Engineer: The target is a RelE/StbE family addiction module toxin from Clostridia.

Target sequence: MPNIIYTKKAKKSIQSLDIGVKDRVKDGIEKIPFGDIKKLQGYSNLYRLRIGDYRVIYQIEHDTIVIDAVLPRGEAYKGL

Starting nanobody, numbered sequentially along its chain: QVQLVESGGGMVQPGGSLRLSCAASGFTFSKYIMSWVRRAPGKGPEWVSTIYVNPSFTNYADSVKGRFTISRDNAKNTLYLQMNSLKPEDTALYYCAAFDSSEGDRHWGQGTQVTVSS

Modelled complex:
């Protein structure tokens, strides 16, 4: 398994999801970099993974995946 | 130019085994995260497995865990999928994919057909 690290912000967001959405989000994260991904412009290694009504903002470097945020669709990403 | 060519598909009875290969060229294979993805008739793409730059790092869909094994041979620029205990629901067109971090997208092969049927 690659090393998957969650920021404090990301952990809080995931914990607040209902169980069905939480399971889908966790399942999508385990598949990174597979899925509906896009590189975020203006950043060197920052990506967005879309899962239903949510976006997972993540970084990937040397087989380490850092989950920065989990946001509803339409919410602006403020950067970290 | 990036090229990915899958092979090793075929027809097999339930419980059988197949080994898929994906020959890669046009990029530094050893630096890419590689995946197998399948598409069954009438369905969208379904992720099967990923192998990372460190080949000891692998991950599998729940539906294939314990039956399928992903591996890579960086000296031969080849990705593999060993499929054991095949089931009819494994019937699909199997693609390999390379994640291109510089462009934020993936390169795909043409696919190889696997048919599991009595």
């Amino acid at each position: 398994m690659p090393n998957i690290i969650y920021t404090k912000k990301a952990k809080k967001s995931i914990q607040s999801l209902d169980i069905g959405v939480k399971d889908r989000v966790k399942d999508g994260i385990e598949k990174i970099p597979f899925g509906d991904i896009k590189k975020l412009q203006g950043y060197s290694n920052l990506y967005r993974l879309r899962i239903g009504d949510y976006r997972v903002i993540y970084q990937i470097e040397h087989d380490t995946i850092v989950i920065d945020a989990v946001l509803p669709r339409g919410e602006a990403y403020k950067g970290l | 130019q990036v090229q990915l060519v899958e092979s090793g598909g075929g027809m097999v009875q339930p419980g059988g085994s197949l080994r898929l290969s994906c020959a890669a060229s046009g990029f530094t294979f050893s630096k890419y995260i590689m995946s197998w993805v399948r598409r069954a008739p009438g369905k969208g793409p379904e992720w099967v497995s990923t192998i990372y730059v460190n080949p000891s790092f692998t991950n599998y869909a729940d539906s294939v865990k314990g039956r399928f094994t992903i591996s890579r041979d960086n000296a031969k620029n080849t990705l593999y999928l060993q499929m054991n205990s095949l089931k009819p629901e494994d019937t699909a067109l199997y693609y390999c994919a390379a994640f291109d971090s510089s462009e934020g997208d993936r390169h795909w092969g043409q696919g190889t057909q696997v048919t599991v049927s009595s």

Analyst: Every structure here, and every gain, loss or lack of change, is computed rather than measured.

Engineer: Is the first trial, Y52W in the binder's CDR2, bad news for binding?

Analyst: No, it's predicted to be good news. Tyr52 packs against target Pro2 and hydrogen-bonds to the Ile32 backbone. Tryptophan gives up that bond but spreads across target Pro2, Asp63 and Ile65, suggesting that broader packing is worth more. This becomes the working design.

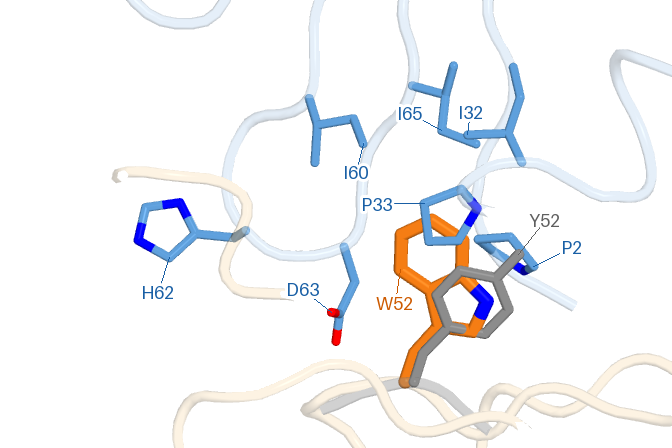
Y52W, with the old side chain gray, the new one orange, and target residues including Pro2, Asp63 and Ile65 blue. Only one of the repeated predictions is pictured each time, with dashes for its possible hydrogen bonds; some don't hold up in repeat predictions, and the text doesn't count them.

Engineer: Assess whether F57N/S102R damages binding.

Analyst: It doesn't; predicted binding improves, and both substitutions are kept. Like Phe57, Asn57 lies against target Met1 and Pro2, but it hydrogen-bonds to Asp63, plausibly suiting that carboxylate better than a ring. In CDR3, Arg102 retains serine's backbone bond to target Lys39. Neither substitution can be credited alone.

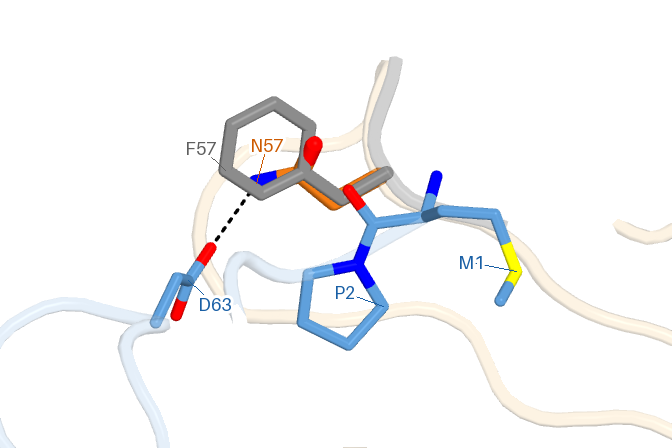
F57N beside target Met1, Pro2 and Asp63.

Engineer: Is binding lost with N59Y/F99P?

Analyst: Yes, predicted binding declines steeply. Binder Asn59 normally touches target Met1 and bonds to the Glu30 backbone, while CDR3's Phe99 rests on target Pro33, Ile37 and Tyr47. The variant cannot be placed reliably, so its contacts are unknown. Proline removes the aromatic ring and constrains the backbone, but either substitution could be responsible.

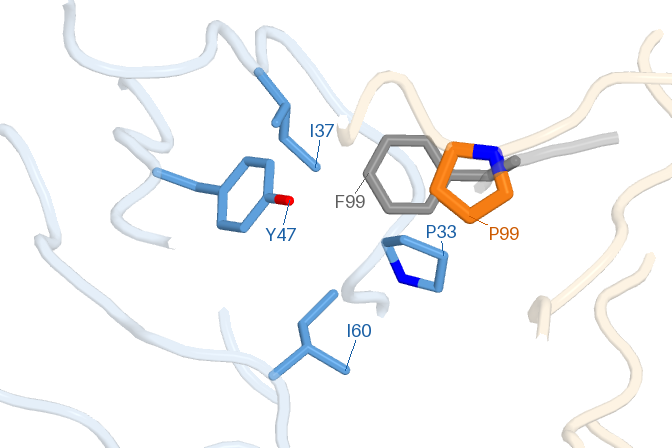
F99P with target Pro33, Ile37 and Tyr47.

Engineer: True or false: compared with the working design, N54D changes binding very little.

Analyst: True, as modelled. Both residues at this CDR2 position bond to target Asp63 through their backbone, which may explain why the swap hardly matters. Asn54 stays.

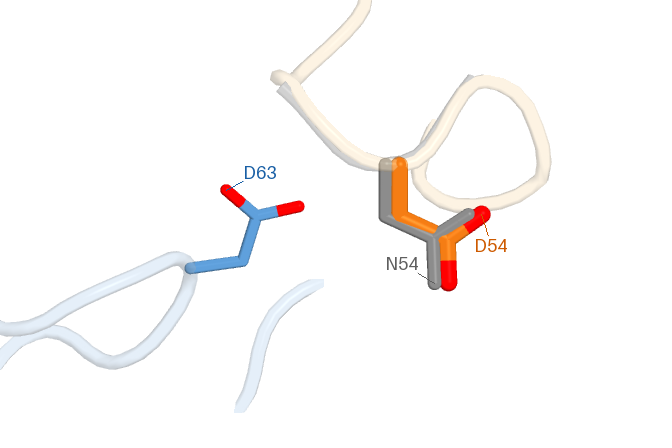
N54D beside target Asp63.

Engineer: Does V53Y, next door, strengthen binding?

Analyst: Yes, it strengthens predicted binding and joins the working design. Valine's backbone bond to target Asp63 gives way to tyrosine packing against His62 and Asp63. The larger side chain probably covers this target loop better, although binder Trp52 loses a contact with target Pro33 that appeared with F57N/S102R.

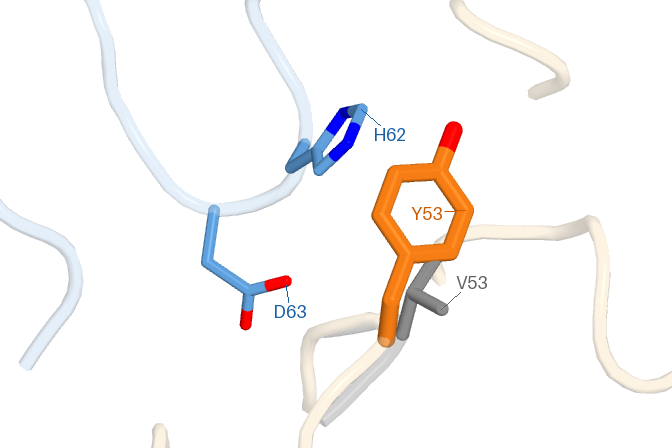
V53Y beside target His62 and Asp63.

Engineer: Does N57W/F99M favour binding or disfavour it?

Analyst: It heavily disfavours binding in the prediction, and no trustworthy bound arrangement emerges. The binder gives up both the amide that bonds to target Asp63 and the ring that meets Pro33, Ile37 and Tyr47. Their costs cannot be separated.

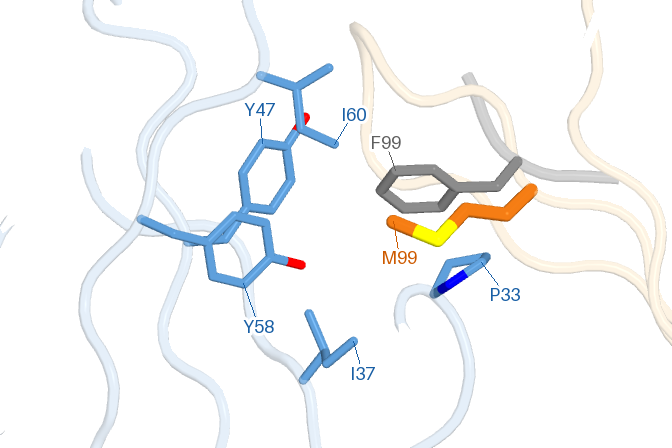
F99M with target Pro33, Ile37 and Tyr47.

Engineer: Is N59V bad news for binding?

Analyst: No, it's predicted to be neither good nor bad. Valine loses the bond to the target's Glu30 backbone but fits against Met1, Pro2 and Glu30, apparently an even trade. The working design keeps Asn59.

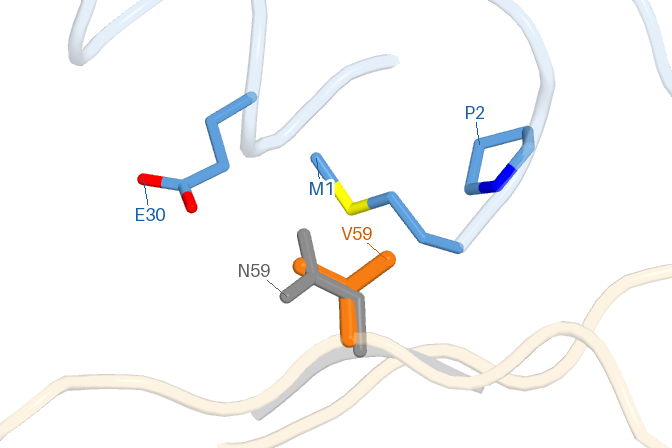
N59V near target Met1, Pro2 and Glu30.

Engineer: Assess whether F99Y/R106F, both in CDR3, damages binding.

Analyst: It does; computed binding suffers badly. Tyr99 keeps target Pro33 but loses Ile37 and Tyr47, perhaps because its hydroxyl fits poorly in that hydrophobic patch. Binder Arg106 bonds to the target's Pro33 backbone and leans on Ile37, whereas Phe106 touches target Pro33 and Phe34 without that bond. Both changes may contribute.

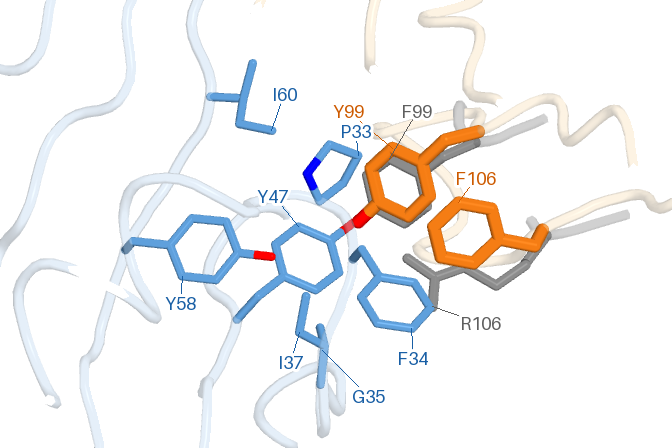
F99Y/R106F with target Pro33, Phe34, Ile37 and Tyr47.

Engineer: Is binding lost with Y53R?

Analyst: Yes, predicted binding declines. Arginine keeps tyrosine's contact with target His62 and adds hydrogen bonds to that loop and a salt bridge with Asp63, while binder Asn59 loses target Met1. The contacts don't readily explain the decline; stripping water from the charges may cost more than the pairing returns.

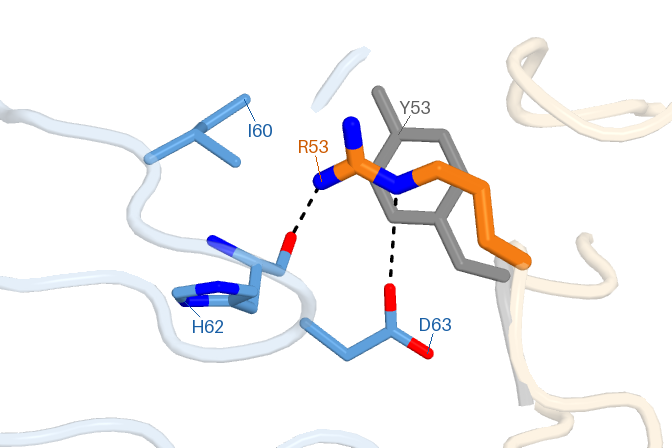
Y53R beside target Ile60, His62 and Asp63.

Engineer: True or false: W52M/R102L changes binding very little.

Analyst: False; modelled binding deteriorates. Met52 retains target Pro2, Asp63 and Ile65 but misses Ile60, which Trp52 reaches in the working design. Leu102 makes a backbone bond to target Lys39, where Arg102 now only grazes the surface. Elsewhere, some contacts appear, but binder Phe99 loses target Ile37 and binder Gly104 loses its backbone bond to target Tyr47. The blame cannot be assigned to one substitution.

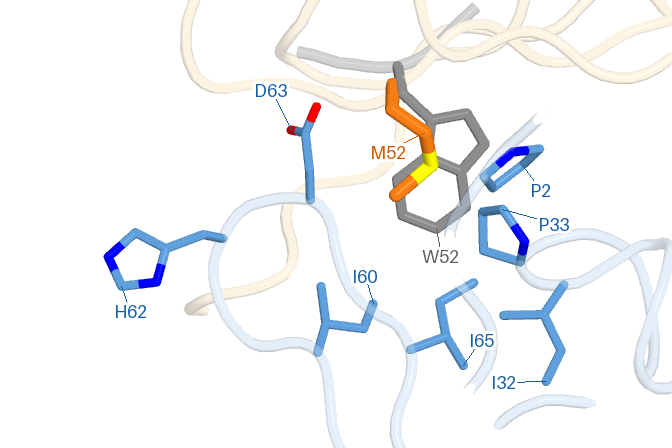
W52M with target Pro2, Ile60, Asp63 and Ile65.

Engineer: Does N59L/R106I strengthen binding?

Analyst: No, predicted binding gets much weaker. Leu59 lies against target Pro2 and Glu30 without asparagine's hydrogen bond, and Ile106 merely brushes target Pro33. Backbone bonds from binder Thr58 to target Met1 and binder Gly104 to target Tyr47 also disappear. Since valine is tolerated at 59, losing Arg106 is the likelier cause, though this trial doesn't isolate it.

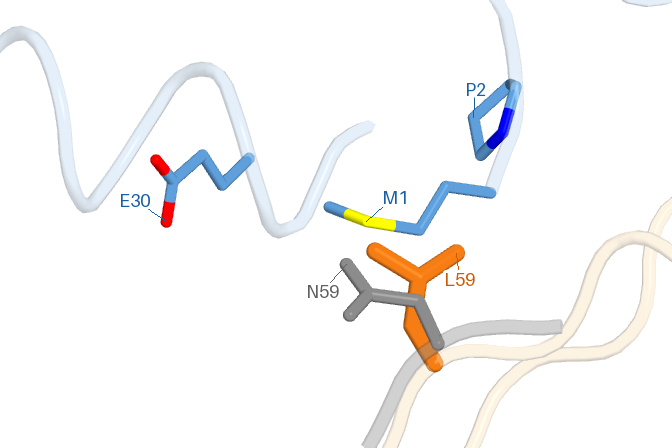
N59L near target Met1, Pro2 and Glu30.

Engineer: Does F99L favour binding or disfavour it?

Analyst: It's predicted to disfavour binding strongly. Leucine holds on to target Pro33 but not Ile37 or Tyr47, and the binder's Gly104 bond goes too. As a lone substitution, it suggests that hydrophobicity is not enough: the patch seems to need phenylalanine's reach and flat shape.

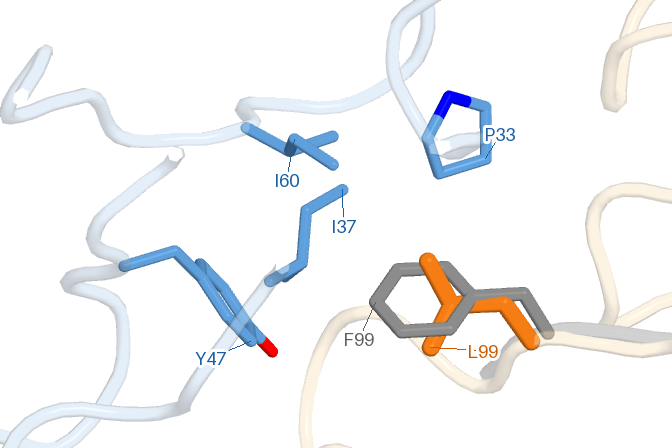
F99L with target Pro33, Ile37 and Tyr47.

Engineer: Is Y53Q/R106I bad news for binding?

Analyst: Yes, very bad news in the prediction. Gln53 only skims target His62 and Asp63, where tyrosine packs. Ile106 makes no lasting contact in place of arginine's hold on target Pro33 and Ile37, and the binder's Gly104 bond is again absent. Suspicion falls on position 106 once more, but glutamine may share the cost.

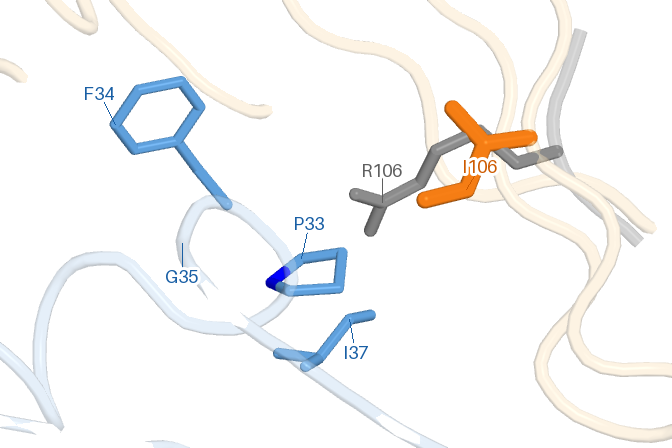
R106I near target Pro33, Phe34, Gly35 and Ile37.

Engineer: Assess whether S101L in CDR3 damages binding.

Analyst: It does; predicted binding suffers greatly. Leucine keeps serine's backbone bond to target Tyr47 and its contact with Ile60, and even adds packing against Tyr47. Yet binder Thr58 and Gly104 both lose their backbone bonds to the target, suggesting that the extra bulk shifts how the nanobody sits.

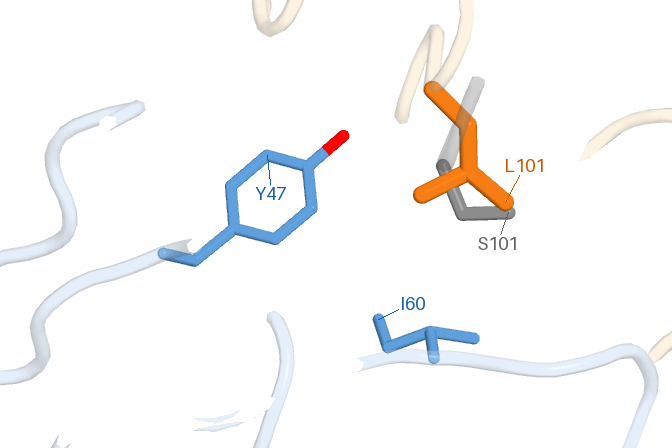
S101L beside target Tyr47 and Ile60.

Engineer: Is binding lost with Y53L/E103T?

Analyst: No, a gain is predicted, and both substitutions enter the working design. Leu53 exchanges tyrosine's packing on target His62 and Asp63 for a backbone bond to Asp63. In CDR3, Thr103 is as marginally in contact with target Lys39 and Tyr47 as the glutamate it replaces. The contacts don't explain the gain or show which substitution supplies it.

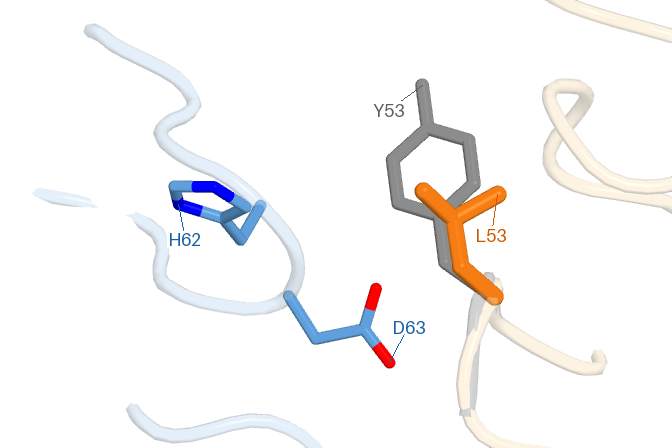
Y53L beside target His62 and Asp63.

Engineer: True or false: W52T changes binding very little.

Analyst: False; predicted binding deteriorates severely, leaving no dependable model of the complex. Threonine is presumably too small to span target Pro2, Ile60, Asp63 and Ile65 as tryptophan does.

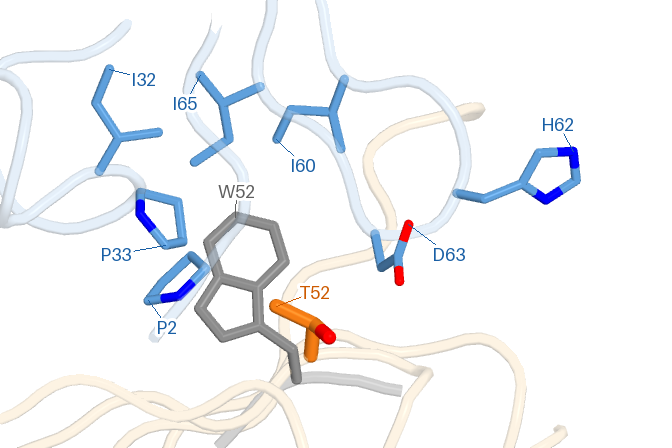
W52T with target Pro2, Ile60, Asp63 and Ile65.

Engineer: Does L53R/T103S strengthen binding?

Analyst: No, computed binding gets weaker. Arg53 keeps leucine's backbone bond, engages target His62 and forms a salt bridge with Asp63. Ser103, like threonine, hardly meets the target. The earlier Y53R result points to arginine, though serine's share is unknown.

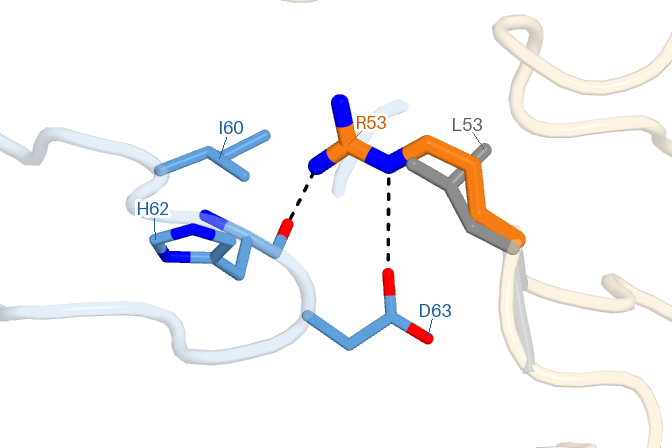
L53R beside target Ile60, His62 and Asp63.

Engineer: Which design ranks best overall?

Analyst: The one carrying Y52W/V53L/F57N/S102R/E103T. It is predicted to bind far better than the start, with a confidently modelled interface.

Final sequence: QVQLVESGGGMVQPGGSLRLSCAASGFTFSKYIMSWVRRAPGKGPEWVSTIWLNPSNTNYADSVKGRFTISRDNAKNTLYLQMNSLKPEDTALYYCAAFDSRTGDRHWGQGTQVTVSS

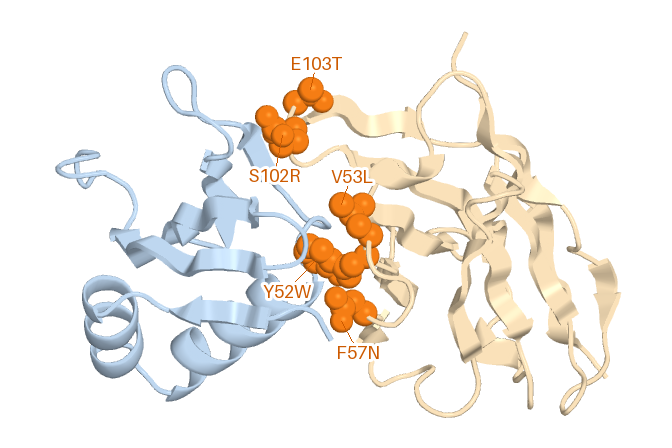
The whole final complex, with the target pale blue, the binder pale orange and side chains that differ from the start as orange spheres.

Engineer: What does this target want from a binder?

Analyst: The predictions favour two aromatic anchors: Trp52 across target Pro2, Ile60, Asp63 and Ile65, and Phe99 on target Pro33, Ile37 and Tyr47. They favour a small serine at binder position 101 and intact backbone bonds from Thr58 and Gly104. Arg106, bonded to the target's Pro33 backbone, also looks important, although it is only ever replaced alongside another substitution.

Near target His62 and Asp63, the better-ranked binders carry an uncharged, bulky leucine or tyrosine at 53 and a hydrogen-bonding asparagine at 57, with the evidence for leucine and asparagine coming from paired substitutions. Binder position 54 tolerates aspartate, and 59 tolerates valine.

The predictions argue against shrinking the binder's Trp52, replacing Phe99, adding bulk at 101, or putting arginine at 53, however attractive its salt bridge looks.